# Fitting a nanobody to OLC1v1001544C1

The surface covered by this nanobody was largely helical, mixing hydrophobic and charged side chains with some adjoining loop. It belonged to OLC1v1001544C1, a protein from Oldenlandia corymbosa var. corymbosa.

Target sequence: MSTPEKIQEKIAMEIYFAKKLRKEIQRVKELQRKNDEKEALILIGEMEAGIIKAQDLDLRQTELTRAFVKNMLKSLEDHKKQEENKEGVQSNAVPAQGNEDGN

Starting nanobody: QVQLVESGGGLVQAGDSLRLSCAASGRTSGILAMGWFRQAPGKERERVASIVPVLDFTDYADSVKGRFTISRDNAKRTLYLQMNTLKPEDTAVYYCAAYDLDRNDYWGQGTQVTVSS

Co-folded model of the target and the binder:
């Protein structure tokens, strides 16, 4: 039978490893999200160039491009947050972008 | 490097129609999405309608579905918002917005629409 101290040590170690695993899973998810964004941009660019058509996308590609569009539209709606930070959307967009409300 | 200028606003009566225009100039070739937003007195700015031409995609706020239509001419330099069956609650400043592939957003100065009962 383990002492109370050994039981608490085991629990603390298990929590520590669970937190590390959770962090690693989160990092993998973020890399996957960035890769999906890149693929969506490539597909959209090919559609703009006339190389492919929207009807040529398979289900996964359609879901990727739709998710990208939804995020883009959300960025337009979240105008207030992007005004404050501008880290992902910096430009010389006149008062609306670079100096929104504060211009 | 895109400039947007709205026009077509004014004072109309409930039930009237009005067409807003947004002229885009500068480097418009990279514009992926455009839309109309509005801000009523004392309210936050809200999306009214959006268009993503490469995906043949349009979307509308529930409050304007069936009454408003977003469109773009073949030259891709002018965005329109056809507003039918206007209501007093549609009173707001209407803004044209654009979003490019580099994640920059561009906004016009706005045009006032006032709908009296």
């Amino acid at each position: 039978m383990s002492t109370p101290e050994k039981i608490q040590e085991k629990i603390a170690m298990e929590i520590y490893f669970a937190k590390k695993l959770r962090k690693e899973i989160q990092r993998v998810k973020e890399l996957q999200r960035k890769n999906d964004e890149k693929e969506a941009l490539i597909l959209i660019g090919e559609m703009e160039a006339g190389i492919i058509k929207a009807q040529d996308l398979d289900l996964r590609q359609t879901e990727l491009t739709r998710a990208f569009v939804k995020n883009m539209l959300k960025s337009l709606e979240d105008h207030k947050k992007q005004e404050e930070n501008k880290e992902g959307v910096q430009s010389n967009a006149v008062p609306a972008q670079g100096n929104e409300d504060g211009n | 490097q895109v400039q947007l200028v709205e026009s077509g606003g004014g004072l109309v009566q409930a039930g009237d129609s009005l067409r807003l225009s947004c002229a885009a100039s500068g480097r418009t070739s990279g514009i992926l999405a455009m839309g109309w937003f509005r801000q009523a007195p004392g309210k936050e700015r809200e999306r009214v309608a959006s268009i993503v031409p490469v995906l043949d995609f349009t979307d509308y706020a529930d409050s304007v579905k069936g009454r408003f239509t977003i469109s773009r001419d073949n030259a891709k330099r002018t965005l329109y918002l056809q507003m039918n069956t206007l209501k007093p609650e549609d009173t707001a400043v209407y803004y044209c917005a654009a979003y490019d592939l580099d994640r920059n957003d561009y906004w016009g100065q706005g045009t006032q629409v006032t709908v009296s009962s």

Every structure and every verdict on binding came from computation, not measurement. Each design was built from, and compared with, the incumbent, meaning the best design so far. Numbering runs sequentially along each chain rather than by an antibody scheme.

## Design 1

The binder received D59Y in CDR2, its second binding loop, with R103T and N104L in CDR3. The starting nanobody had no reliable placement on the target, so its contacts were unknown. With these substitutions, predicted binding appeared diminished. The variant could not be placed either, and was dropped.

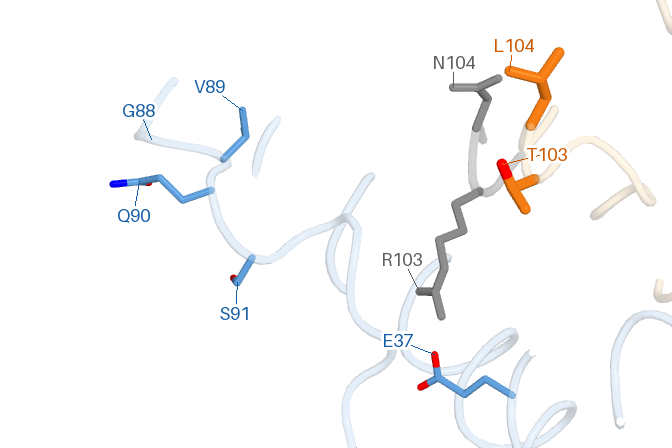
Binder R103T and N104L are shown by target E37 and G88 to S91, with old side chains gray, new ones orange and target residues blue. Here and below, any dashes link polar atoms that lie close in one sampled model; the text follows the consensus of the predictions, so the two can differ.

## Design 2

A33V, L55G and Y106F altered one residue in each binder loop, none with known partners. This variant was predicted to bind less strongly than the start. There was no dependable pose to explain why.

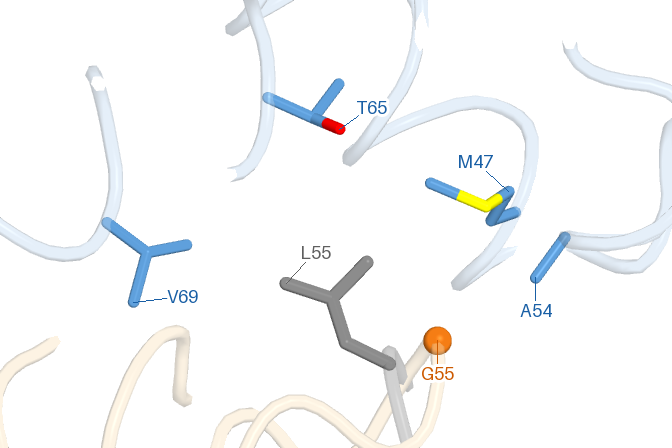
Binder L55G is shown with target M47, A54, T65 and V69.

## Design 3

P53L and V54I enlarged two neighbours in the binder's CDR2, while R103G removed a CDR3 side chain. Together they decreased predicted affinity. Contacts remained unknown on both sides of the comparison.

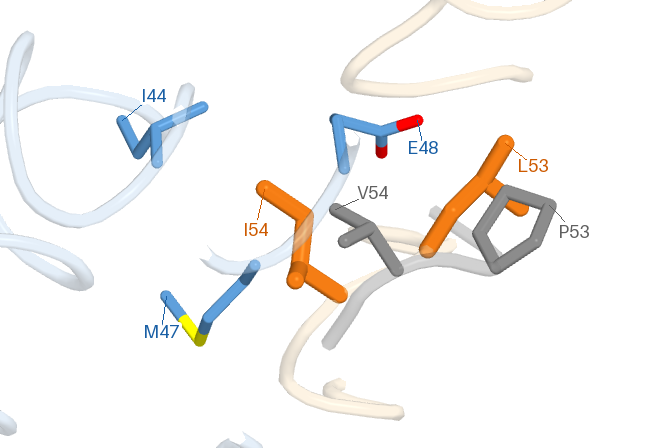
Binder V54I and P53L appear beside target I44, M47 and E48.

## Design 4

R103W, N104W and Y106I made the unplaced binder's CDR3 more hydrophobic. In their presence, modelled binding appeared weaker. No credible pose emerged, and the start remained the incumbent.

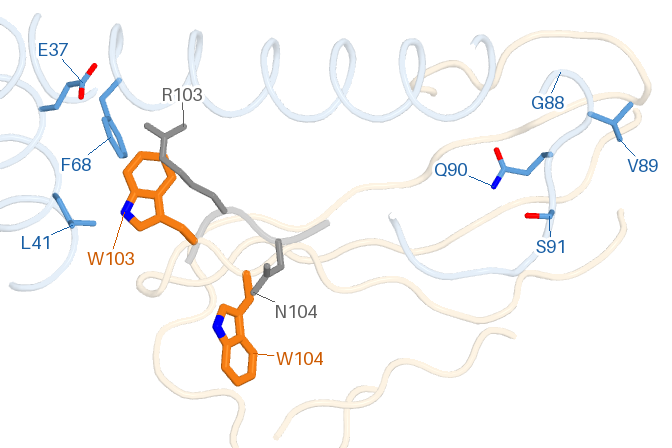
Binder R103W and N104W are drawn with target E37, L41, F68 and G88 to S91.

## Design 5

L32F put an aromatic ring in the binder's CDR1, and D100T removed a charge from CDR3. Neither old residue had assignable contacts. The variant was predicted to bind far more strongly and became the incumbent.

A defined pose now showed binder F32 nestled against target I44, E48, F68 and M72, while binder T100 had no consistent partner. The ring plausibly filled a mostly nonpolar patch, but losing the aspartate could also have helped CDR3 settle, so the credit could not be divided.

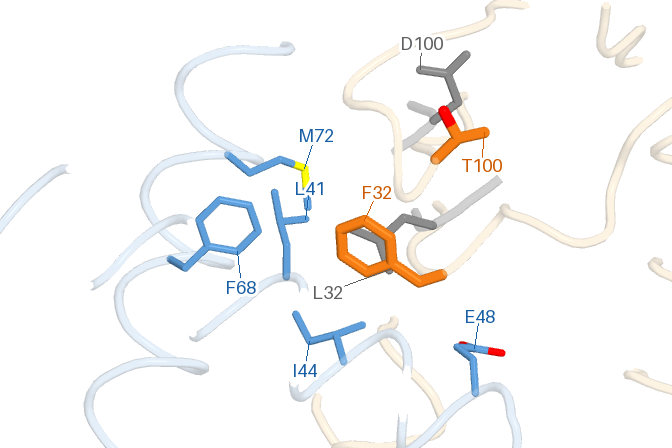
Binder L32F and D100T are shown with target L41, I44, E48, F68 and M72.

## Design 6

P53L replaced a binder proline with no lasting target contact, and D105P replaced an aspartate resting on target L76. The pair sharply decreased predicted affinity, and the pose became unreliable. Proline restricts the backbone, so removing one and adding another may have distorted the loops.

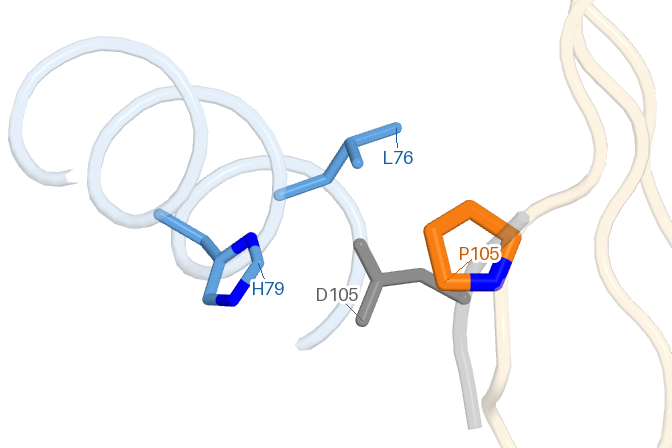
Binder D105P appears with target L76 and H79.

## Design 7

The binder took I31R, A33W and R103F. In CDR1, I31 and A33 had grazed target E48 and M72 respectively, while binder R103 lay against target L41 and formed a salt bridge with E37. With these substitutions, predicted binding appeared greatly diminished, and no clear placement survived. Crowding by tryptophan or loss of the charge pair could have contributed.

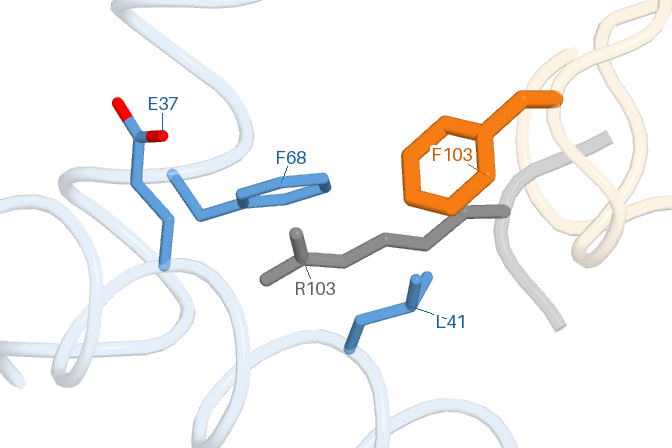
Binder R103F is drawn beside target E37, L41 and F68.

## Design 8

F32Y, F57I and L101P changed three of the binder's contact residues. F32 had occupied the patch around target F68, F57 had covered target V69, K70 and L73, and L101 had met target I44 and G45. The variant was expected to bind much less strongly and lacked a trustworthy pose. A buried hydroxyl or a proline-constrained CDR3 was a plausible cause, though neither was isolated.

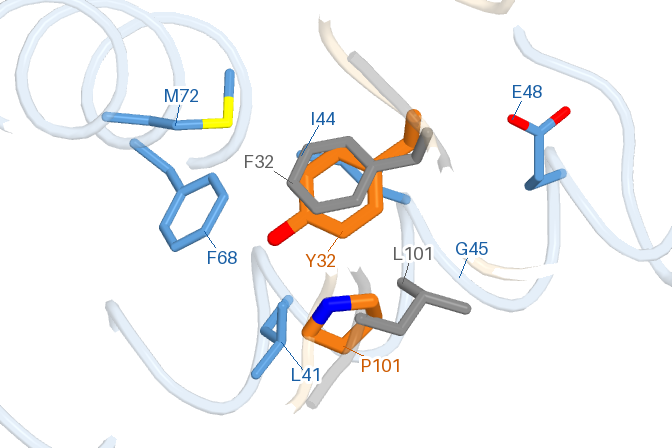
Binder F32Y and L101P are shown with target I44, G45, E48, F68 and M72.

## Design 9

L55Y, D56Y and L101Y introduced three tyrosines. Binder L55 had touched target M47 and T65 and made a backbone hydrogen bond to R66, which binder D56 only brushed. Binder L101 had rested on target I44 and G45. The changes greatly decreased computed affinity and left the pose undefined. The rings may have been too bulky for spaces that accommodated leucine.

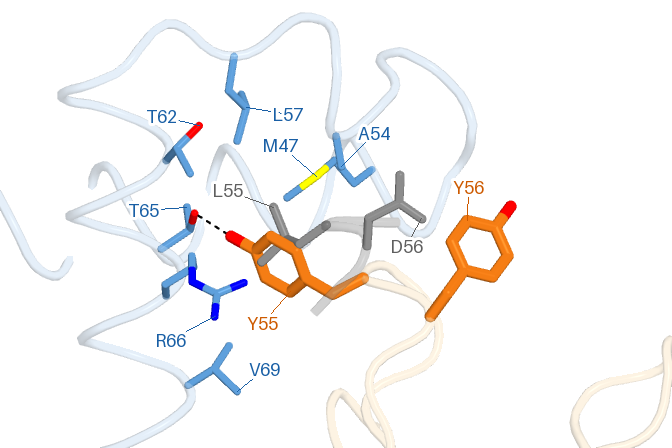
Binder L55Y and D56Y appear with target M47, T62, T65 and R66.

## Design 10

F57L, D59Y and N104L came next. Of the old binder residues, only F57 had steadily engaged the target, at V69, K70 and L73. In the presence of these substitutions, predicted binding appeared enhanced, and all three entered the incumbent.

Binder L57 only skimmed target R66 and V69, and the other two positions still had no regular partners. The contacts did not explain the gain.

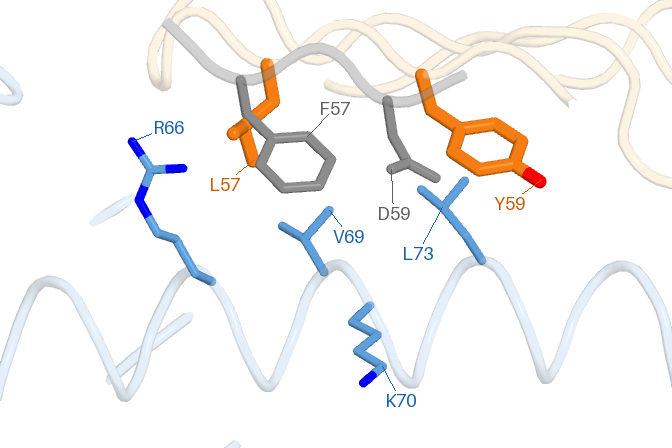
Binder F57L and D59Y are drawn with target R66, V69, K70 and L73.

## Design 11

I31T altered a binder residue at the fringe of target E48, and L57F restored the ring where leucine had skimmed target R66 and V69. The variant was predicted to bind less strongly and was set aside.

Binder T31 still grazed target E48, and binder F57 regained target V69, K70 and L73. Framework R47 even gained a salt bridge to target E77. More contact thus did not ensure a better prediction. Alongside design 10, this hinted that leucine suited position 57, although neither comparison isolated it.

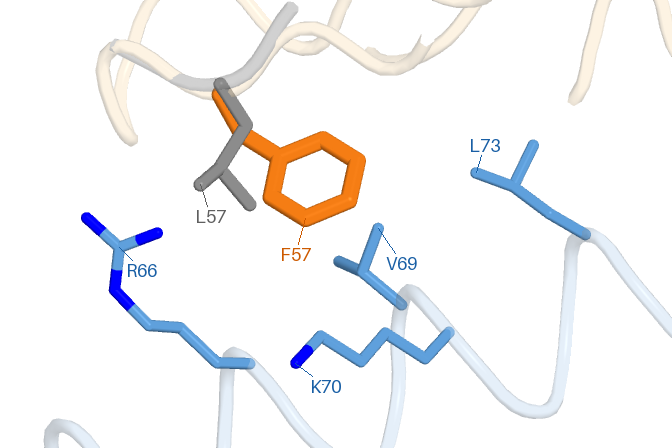
Binder L57F is shown beside target R66, V69, K70 and L73.

## Design 12

R103L and D105Y replaced charged CDR3 residues that had leaned on target L41 and L76 respectively. Within the binder, these changes markedly decreased predicted affinity.

The pose moved, with binder L103 meeting target L41 and F68, and binder Y105 spreading over target L76, H79, P95 and A96. Accommodating them may have pulled the nanobody into a less favorable position.

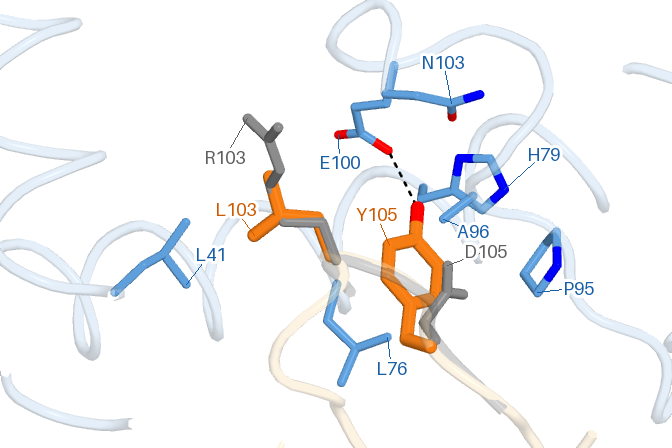
Binder D105Y and R103L appear with target L41, L76, H79, P95 and A96, with the old binder superimposed on the new pose.

## Design 13

S50A, R103T and D105Q changed binder residues lying against target L73, L41 and L76 respectively. With them, modelled binding appeared enhanced, and this design became the incumbent.

Those contacts persisted in a shifted pose. Binder T103 and Q105 made backbone-to-backbone hydrogen bonds with target A96 and V94 respectively, and Q105 also packed against V94 and hydrogen-bonded to target S75. Elsewhere, binder A33 took over target M72 from F32, binder L57 settled onto target V69, and binder R47 formed a salt bridge with target E77. Pairing CDR3 with the target's loop probably helped, though no single substitution could claim the gain.

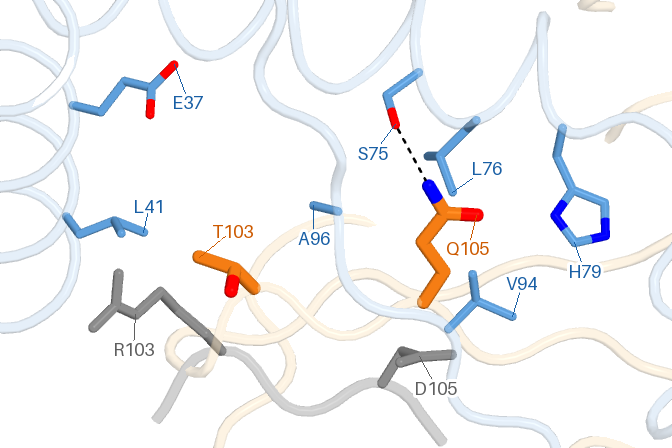
Binder D105Q and R103T are shown with target L41, S75, L76, V94 and A96.

## Design 14

The binder received V54I, Y99P and Q105W. Its V54 had touched target M47 and E48, its Y99 had spanned target F68, M72, L76 and A96, and its Q105 had held target S75, L76 and V94. The variant was predicted to bind far less strongly and could not be placed reliably. Losing the tyrosine's broad packing and the glutamine's polar side chain may have undone the CDR3 fit.

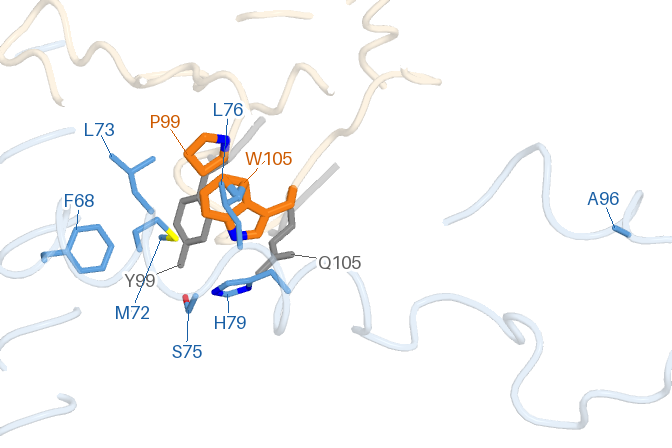
Binder Q105W and Y99P are drawn with target F68, M72, S75, L76 and A96.

## Design 15

Y99R put a charge in place of that same binder tyrosine, and Y106W enlarged a residue lying along target N92 and A93. The pair steeply decreased computed affinity, leaving no convincing pose. Arginine was probably a poor match for the nonpolar target F68, M72 and L76, though the tryptophan may also have interfered.

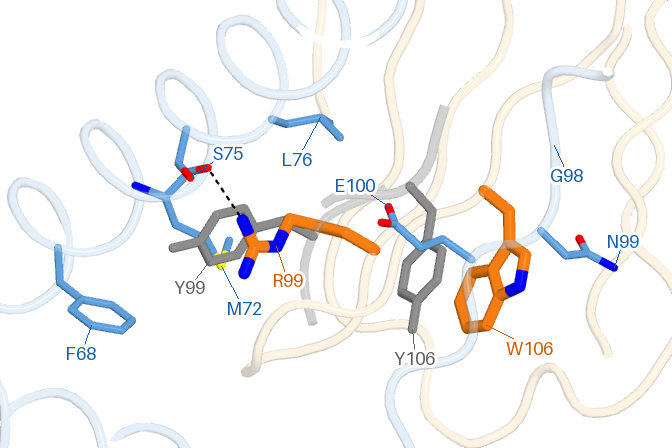
Binder Y99R and Y106W appear with target F68, M72, L76 and G98 to E100.

## Design 16

L55G and L101F replaced two binder leucines, the first now contacting target I44, M47 and T65, the second target I44 and G45. In their presence, predicted binding appeared much weaker, and placement became uncertain. Glycine presumably surrendered packing, while phenylalanine may have crowded the target helix.

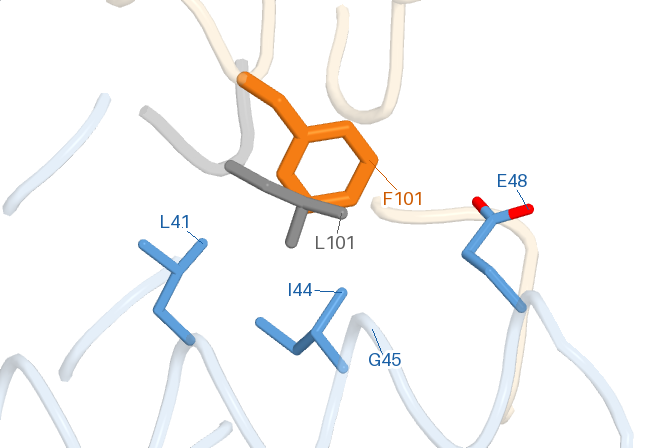
Binder L101F is shown with target L41, I44, G45 and E48.

## Design 17

F32L, L57F and Q105D restored three starting residues. Binder F32 had engaged target I44, E48 and F68, binder L57 target R66 and V69, and binder Q105 target S75, L76 and V94. The variant was expected to bind far less strongly.

In a displaced pose, binder L32 kept target I44 and F68, binder F57 met target V69 and L73, and binder D105 retained only target L76. Binder Y99 and T103 lost their packing and hydrogen bond to target A96, and binder Y106 left target A93. This loosening from the target's loop likely contributed.

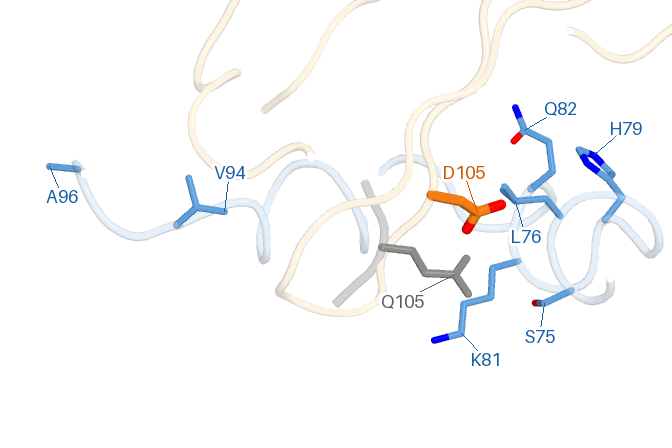
Binder Q105D is drawn with target S75, L76, H79, V94 and A96.

## Design 18

F32Y and L101Y changed two binder residues that shared target I44, the former also touching target E48 and F68, the latter G45. The changes greatly decreased predicted affinity, and no dependable pose remained. Added bulk, or hydroxyls buried without partners, may have spoiled the fit.

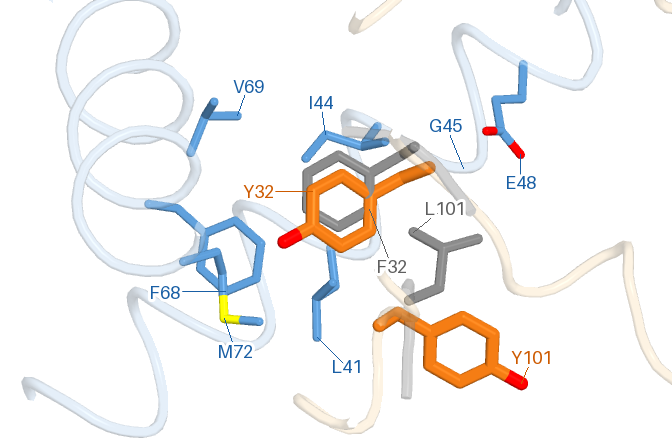
Binder F32Y and L101Y appear with target I44, G45, E48, F68 and M72.

## What the target wanted

Design 13 was the best overall, carrying L32F, S50A, F57L, D59Y, D100T, R103T, N104L and D105Q. Its predicted binding far exceeded that of the start, although the modelled interface was only moderately certain. It included all three substitutions rejected in design 1, suggesting that their value depended on the surrounding sequence.

Final nanobody: QVQLVESGGGLVQAGDSLRLSCAASGRTSGIFAMGWFRQAPGKERERVAAIVPVLDLTYYADSVKGRFTISRDNAKRTLYLQMNTLKPEDTAVYYCAAYTLDTLQYWGQGTQVTVSS

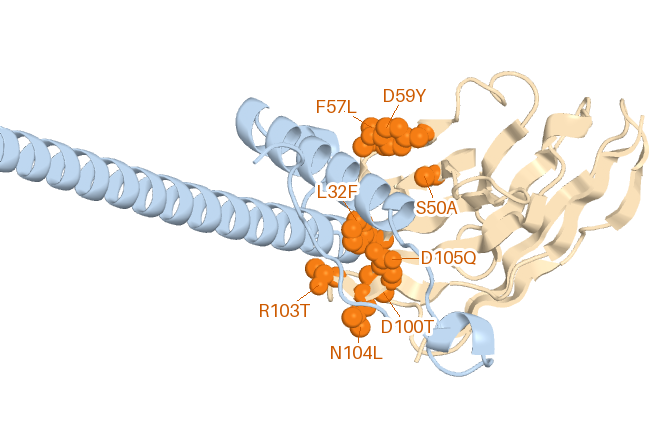
The final complex is shown with the target pale blue, the binder pale orange and side chains differing from the start as orange spheres.

The predictions favored fitted hydrophobic side chains over the target's helices. Binder F32 and Y99 supplied rings around target F68, while binder V54, L55 and L101 covered the face bearing target I44, G45, M47 and E48. Smaller nonpolar binder residues A50, V52 and L57 met target V69 and L73.

Beside the target's loop, the predictions favored neutral polar residues, binder T103 and Q105, with backbones paired to target A96 and V94. The framework also took part, with F37 and W107 against target L76, and R47 and K76 forming salt bridges to target E77 and E48.

The predictions disfavored binders with tyrosine at 32, aromatics at 101, glycine or tyrosine at 55, arginine at 99, or bulky rings at 105, as well as proline at 99, 101 or 105. Because every design combined substitutions, these were tendencies rather than isolated effects.